The target is a YgjP-like metallopeptidase domain-containing protein from the Patescibacteria group.

Target sequence: MHQLSEYQKKITLDKQVINHVKKIIRPIILFKLEEFNRYYNFSYNRVSIRHQKSRWGSCSSDGNLNFNCKLLCVRDELINYVVVHELCHLKEMNHSKKFWALVAETIPHYKELRRELKNIGN

Starting minibinder: QMTLREYEELREALRHGILGLQEEKSNGKSFEEALEIVRKRLEADGFSSDIIKKVEEILREAHENQ

Predicted starting complex, target first:
Amino acid sequence: MHQLSEYQKKITLDKQVINHVKKIIRPIILFKLEEFNRYYNFSYNRVSIRHQKSRWGSCSSDGNLNFNCKLLCVRDELINYVVVHELCHLKEMNHSKKFWALVAETIPHYKELRRELKNIGN
Amino acid sequence: QMTLREYEELREALRHGILGLQEEKSNGKSFEEALEIVRKRLEADGFSSDIIKKVEEILREAHENQ
């Protein structure tokens, strides 16, 4: 069993629903970014909601944050984790010990959330 | 425009709707049977009628345009 097959079985968004999903999840993600960034106080540029097969979020070296619209279909604590993960990439681009220490400052149980997201797939 | 609270309610309702529809269809239910099950679950969970109608419209639009 490989990730693409499990992904298609767990969370599948019809093309026609994707625009609704993006419209609904975007303000929620923006709110969570603002709330968590009160703690971190990092600078970021553009925030985009994407429909992607391979990742839940990303952060470019220019500070552009991307989030998968499929986050609408996961529980709230997992959305928090992805938001914090991408925020912390603004300071630590690699998944080093420093990066995970930074994530843990607001989400100390990140290991369990990371494992749960991996099991859901994308 | 919707408030943040309304977006959060719509997100939760739509999440349950998408996943519930997918589950019931995988169990052999027709679209209409699956949608009725989802609607009843959303009502039992206490979502507002306006939110439930929005979720039903989204799910039906996707079904009819595939």

All structures here are predicted, and every binding outcome is computed from them rather than measured.

Incorporating Tyr7→Lys + Ile18→Leu into the starting binder is predicted to reduce affinity. In the first helix, Tyr7 lies against the target's Ile24, Pro27 and Ile28, whereas the slimmer lysine keeps only Pro27. Leu18 trades the target's Leu13 and Cys73 for Val17. Either change could be responsible, and the starting design remains the template, the best design so far.

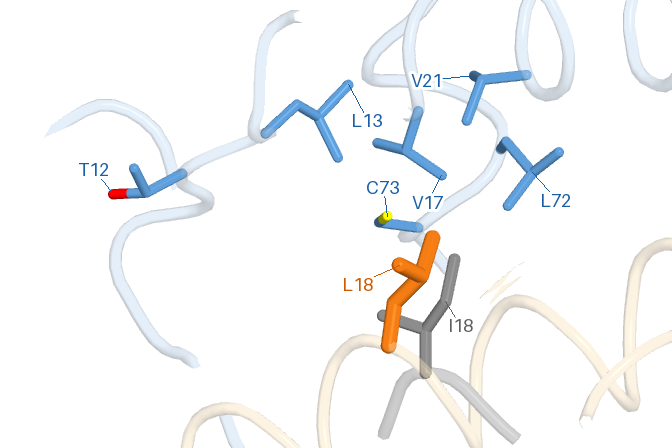
Ile18→Leu near the target's Leu13, Val17 and Cys73, with the old side chain gray, the new one orange and target residues blue. Here and below, any dashes link polar atoms that lie close in one sampled model; only those that persist from model to model count as bonds in the text.

The Arg15→Pro mutant is expected to bind far less tightly than the template. Arg15 rests on the target's Leu72, Cys73 and Val74 and hydrogen-bonds to the Cys73 backbone. With proline, no reliable complex emerges. Proline lacks arginine's reach and has no backbone NH, so it probably disturbs the first helix as well.

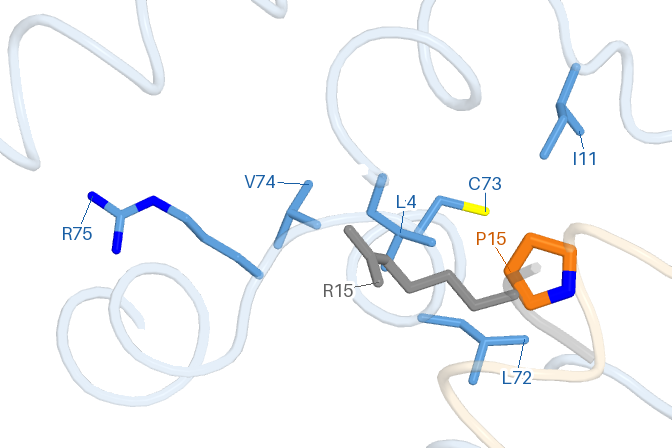
Arg15→Pro with the target's Leu72, Cys73, Val74 and Arg75.

With Arg11→Val + Arg15→Gln, the modelled grip on the target loosens sharply. Arg11 does two jobs: it packs against the target's Ile25, Ile28, Leu72 and Ile79, and it hydrogen-bonds to the backbone of Leu72 and Val74. Valine is short and cannot make those bonds, but Arg15 is gone too, and the uncertain placement of this mutant leaves the two losses inseparable.

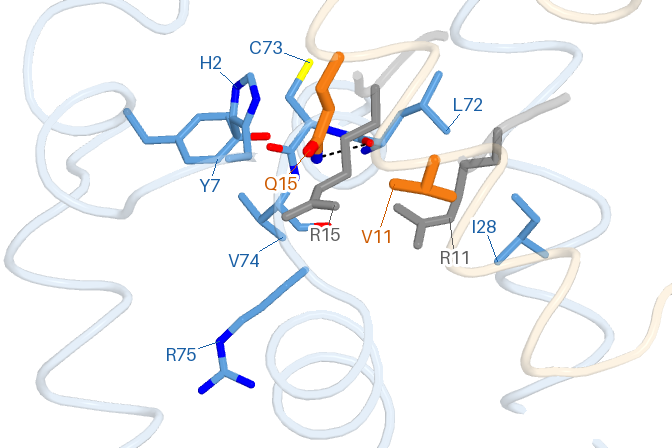
Arg11→Val + Arg15→Gln near the target's Ile28, Leu72, Cys73 and Val74.

Tyr7→Phe + Arg11→Leu makes predicted binding much weaker, with no dependable binding mode. Phenylalanine preserves the ring that lies on the target's Ile24, Pro27 and Ile28, while leucine removes Arg11's charge and hydrogen-bond donors. The second substitution is the likelier culprit, though neither is tested alone.

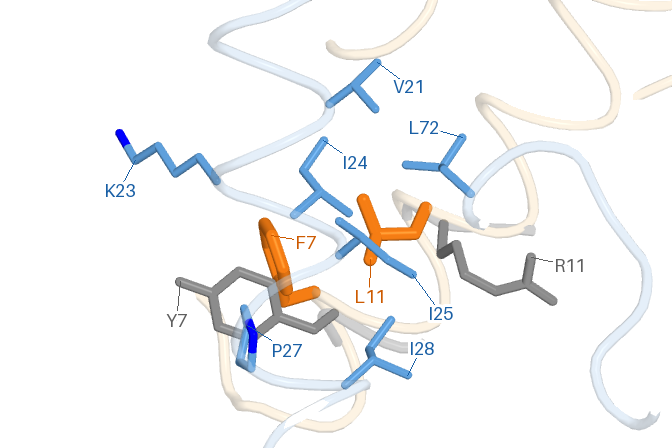
Arg11→Leu + Tyr7→Phe laid onto the template's pose, near the target's Ile24, Pro27, Ile28 and Leu72.

The binder is next changed by Ile18→Val, and a large impairment of binding is predicted. Isoleucine sits against the target's Leu13 and Cys73. Valine, one carbon shorter, only grazes those two, Thr12 and Val17. Being hydrophobic is apparently not enough here, as the side chain must also span the gap.

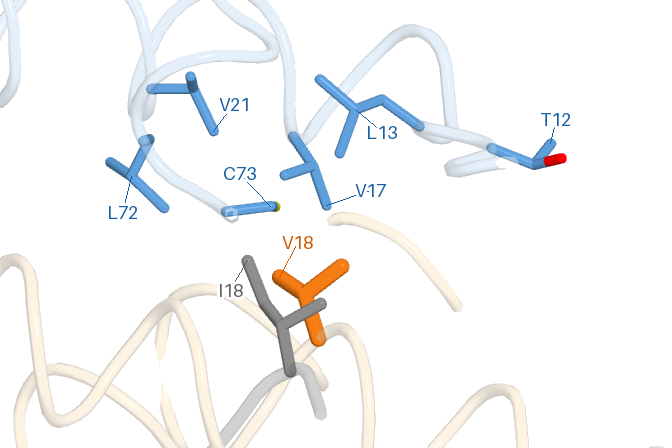
Ile18→Val among the target's Thr12, Leu13, Val17 and Cys73.

Incorporating Gln22→Glu is expected to leave affinity about the same. Gln22 just brushes the target's Lys10 and Thr12, and glutamate just brushes Lys9. A negative charge near lysines looks attractive, but such glancing contact at the edge of the site seems to earn little. The template is unchanged.

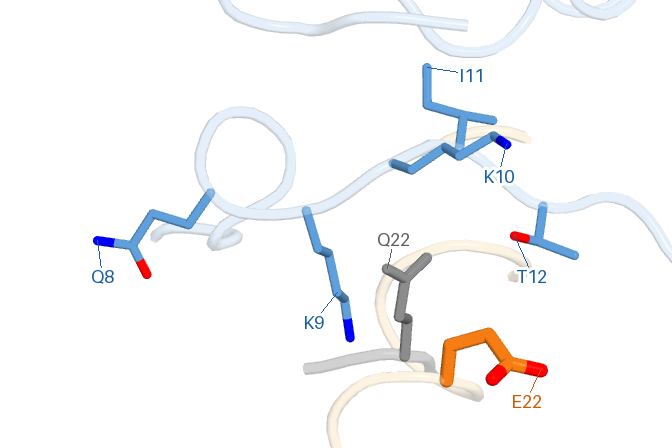
Gln22→Glu beside the target's Lys9, Lys10 and Thr12.

The Glu8→Phe mutant is predicted to bind more tightly than the template. Glutamate holds a charge against the target's hydrophobic Ile28. Phenylalanine covers both Ile28 and Phe31, plausibly a better match for this nonpolar helix face. Nearby, the binder's Leu4 lets go of Ile28, and Arg11 exchanges the target's Ile79 for Ile24. This mutant becomes the template.

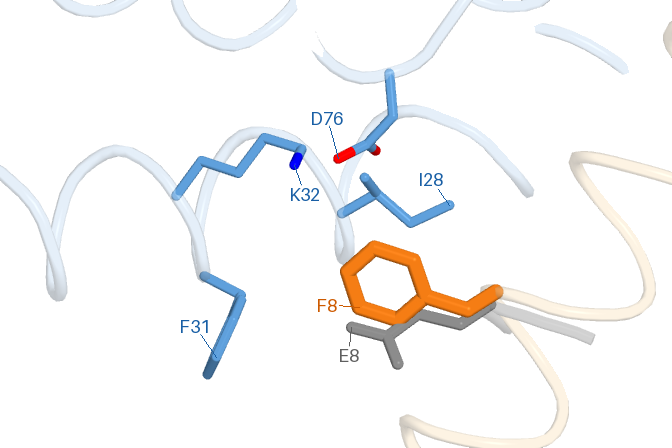
Glu8→Phe with the target's Ile28, Phe31 and Lys32.

The predicted grip of the Arg15→Glu + Ile18→Leu mutant loosens greatly, and its position on the target is unresolved. In the template, Arg15 runs along the target's Leu72 through Arg75, and Ile18 meets Leu13, Val17 and Cys73. Glutamate reverses the charge and cannot donate a hydrogen bond to the Cys73 backbone, although the reshaped side chain at 18 may also contribute.

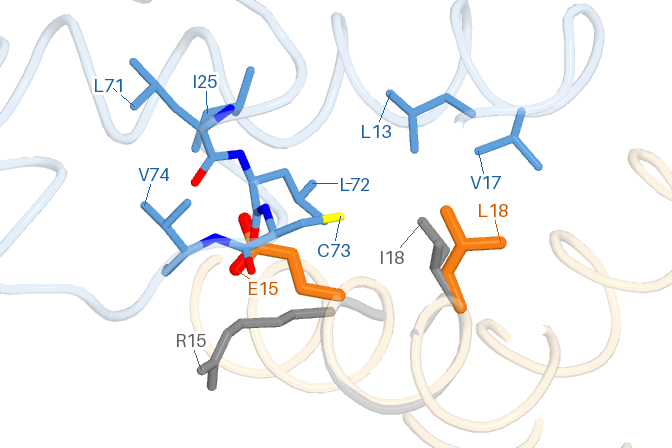
Arg15→Glu + Ile18→Leu laid onto the template's pose, near the target's Leu13, Val17, Leu72 and Cys73.

Arg15→Lys makes predicted binding little different. Lysine keeps the target's Leu72 and Cys73 but gives up Val74, Arg75 and the backbone hydrogen bond. Meanwhile Arg11 gains a bond to the target's Leu71 backbone and leaves Ile24 and Ile25. Arg15's hydrogen bond therefore looks dispensable, and a long, positive side chain may be what counts. The template keeps arginine.

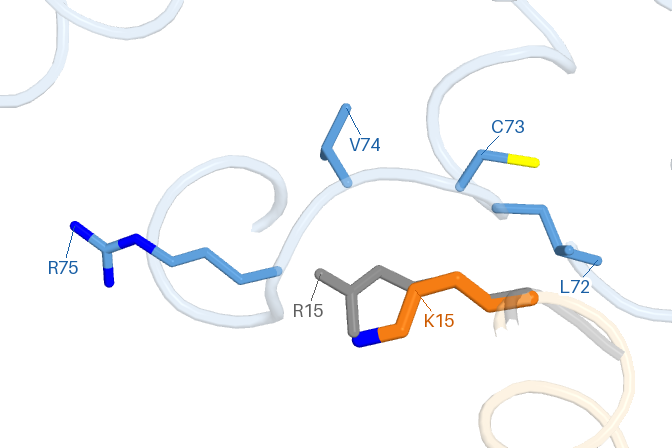
Arg15→Lys alongside the target's Leu72, Cys73, Val74 and Arg75.

The binder is changed by Leu14→Ile + Glu23→Gln, and computed binding suffers badly. Both leucine and isoleucine touch the target's Leu72, and neither residue at 23 makes lasting contact, so the contacts do not explain this result. Isoleucine branches close to the backbone and might fit or support the helix less well, but that is conjecture.

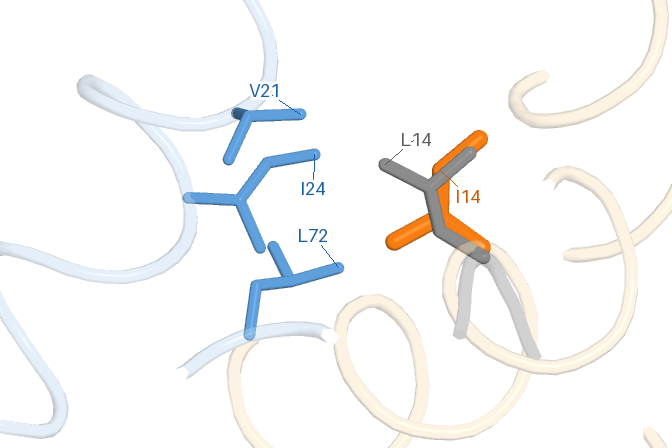
Leu14→Ile near the target's Val21, Ile24 and Leu72.

Incorporating Glu23→Asn + Ile58→His is predicted to reduce affinity steeply, leaving no trustworthy complex. Ile58, in the binder's third helix, leans on the target's His20, and a polar ring may replace it poorly. Glu23 has no persistent target contact, but asparagine is a weaker helix former and could act through the fold.

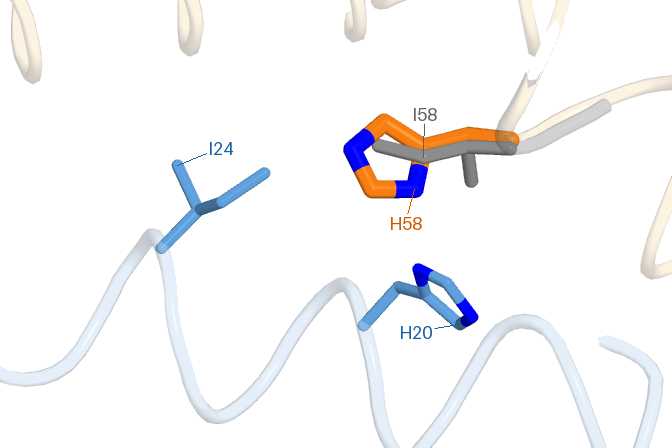
Ile58→His with the target's His20 and Ile24.

The Arg11→Leu + Glu23→Ser mutant should bind far less tightly, according to the prediction, and finds no convincing placement. In this template, Arg11 adds a salt bridge with the target's Asp76 to its packing and backbone bonds. Leucine can offer only packing. Its second poor showing, with a different partner substitution, strengthens the suspicion that Arg11's polar tip matters.

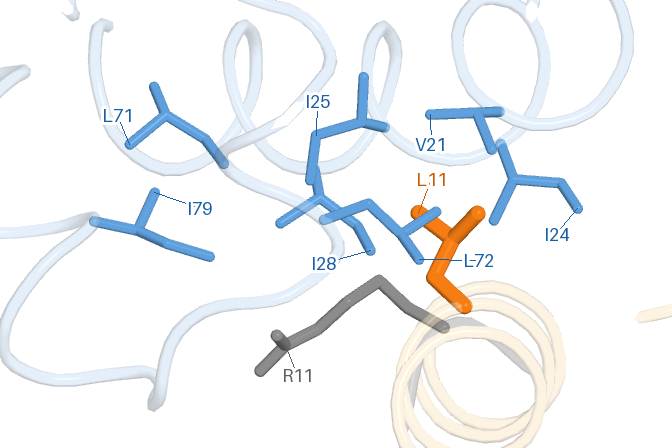
Arg11→Leu laid onto the template's pose, among the target's Ile24, Ile25, Ile28 and Leu72.

With Phe8→Ala + Glu61→Met, the computed grip loosens drastically. Alanine loses the target's Phe31 and scarcely reaches Ile28. In the third helix, methionine touches the target's His20 but forfeits glutamate's hydrogen bond to it. Both losses may count, and new contacts from the binder's Arg11 and His16 to the target's Ile79 and Leu4, respectively, do not make up for them.

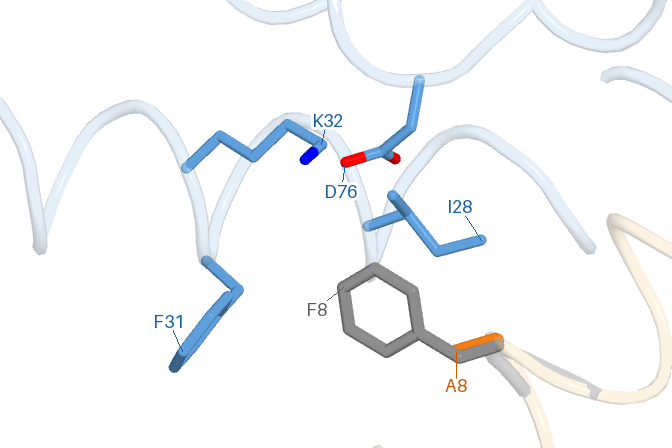
Phe8→Ala facing the target's Ile28 and Phe31.

Phe8→His + Leu14→Ile makes modelled binding much weaker, and the complex cannot be predicted with confidence. Histidine offers a smaller, more polar ring to the target's Ile28 and Phe31. Isoleucine, replacing the leucine that meets the target's Leu72, has now appeared in two poor mutants, so histidine cannot simply take the blame.

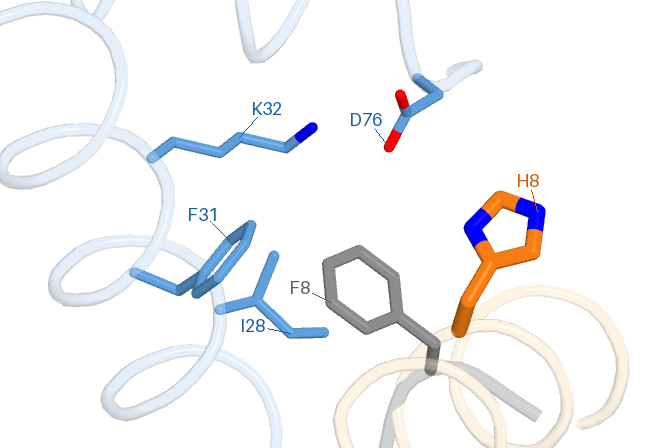
Phe8→His near the target's Ile28, Phe31 and Lys32.

The binder is changed by Phe8→Leu alone, and the expected result is impaired binding. Leucine keeps the target's Ile28 but misses Phe31, and Arg11 slips off the target's Ile25. This single substitution suggests that phenylalanine's advantage comes from a broad ring that reaches Phe31, beyond mere hydrophobicity.

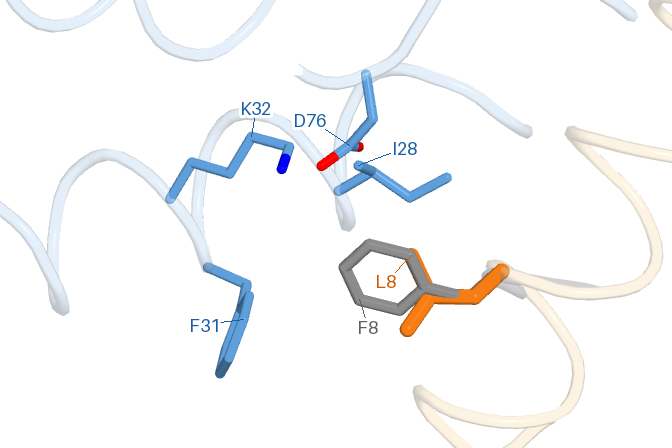
Phe8→Leu beside the target's Ile28 and Phe31.

Incorporating Leu10→Phe + Glu61→Thr is predicted to reduce affinity severely, with no credible bound arrangement. Leu10 rests on the target's Ile24, where a ring may be too bulky, and threonine may be too short to inherit Glu61's hydrogen bond to the target's His20. Their separate costs are unknown.

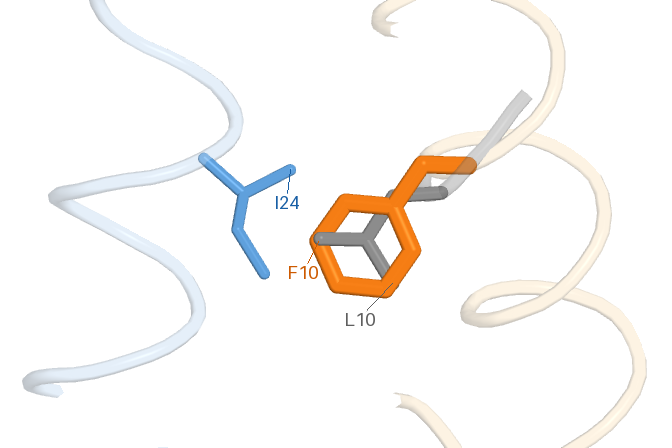
Leu10→Phe next to the target's Ile24.

The Leu4→Met + Tyr7→Lys mutant is expected to bind more tightly than the template and takes its place. Methionine keeps leucine's contact with the target's Phe31. Lysine retains Pro27 but loses Ile24, and the binder's Gln66 drops a hydrogen bond to the target's Asp14, so the contacts do not account for the gain. Tyr7→Lys fared worse earlier, with Ile18→Leu and without Phe8, a reminder that a paired result is no verdict on either substitution.

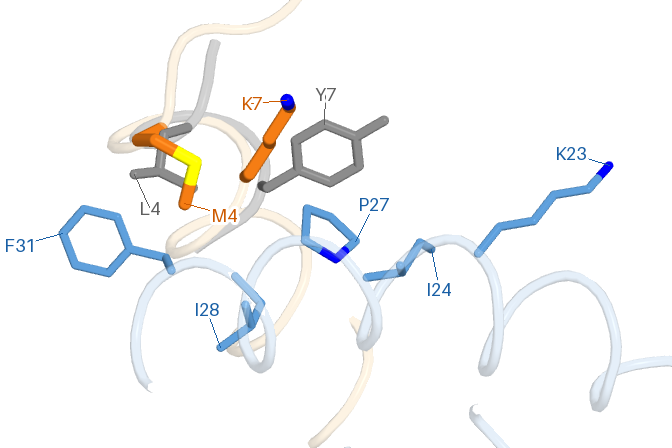
Leu4→Met + Tyr7→Lys near the target's Ile24, Pro27, Ile28 and Phe31.

The predicted grip of the Arg11→Trp mutant loosens dramatically, and no reliable complex forms in the model. Changed alone, position 11 now shows its importance directly. Tryptophan has ample nonpolar surface, but its rigid, neutral ring cannot pair with the target's Asp76 and is unlikely to reproduce both backbone bonds to Leu72 and Val74. The template keeps Arg11.

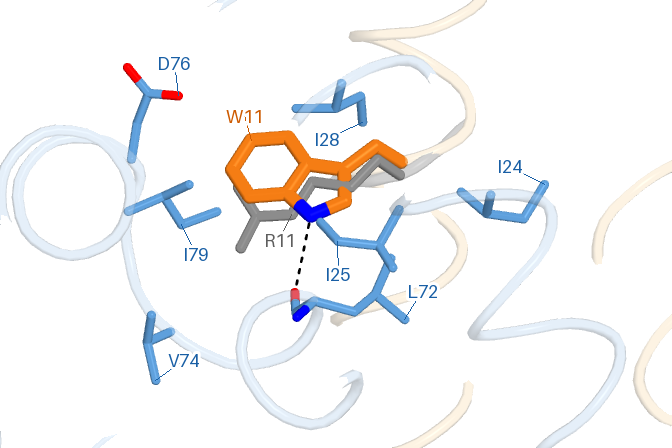
Arg11→Trp among the target's Ile24, Ile25, Ile28, Leu72, Val74 and Asp76.

The best design carries Leu4→Met + Tyr7→Lys + Glu8→Phe. It is predicted to bind far better than the starting design, through a confidently modelled interface.

Final minibinder: QMTMREKFELREALRHGILGLQEEKSNGKSFEEALEIVRKRLEADGFSSDIIKKVEEILREAHENQ

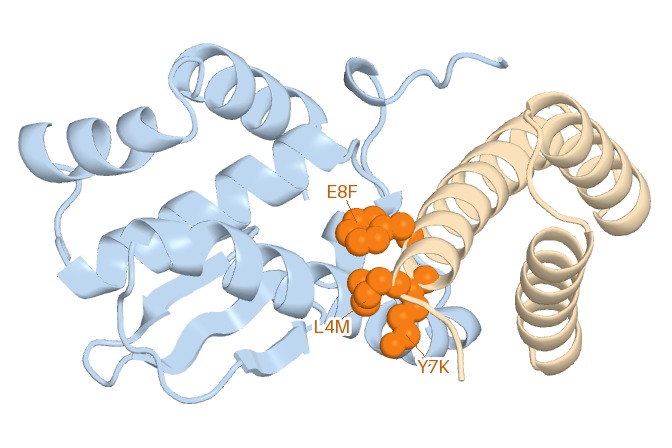
The whole final complex, with the target pale blue, the binder pale orange and the side chains that differ from the start as orange spheres.

For this target, the predictions favor a binder whose first helix covers a hydrophobic patch and anchors itself with polar bonds at the edge. Arginine at binder position 11 is central, lying across the target's Ile24, Ile25, Ile28 and Leu72 while bonding to the backbone and to Asp76. Position 8 does best with phenylalanine over the target's Ile28 and Phe31. Position 15 suits a long, positive side chain, arginine or lysine, against the target's Leu72 and Cys73, and position 18 favors isoleucine to reach Leu13 and Cys73. Met4 and Lys7 are favored as a pair alongside Phe8, while position 22 accepts glutamine or glutamate.

On the weaker evidence of paired substitutions, the predictions also favor keeping the binder's Leu10 and Leu14, along with Ile58 and Glu61, which meet the target's His20 from the third helix. They argue against hydrophobic replacements for Arg11, proline and probably glutamate at 15, a shorter side chain at 18, and small or polar residues at 8.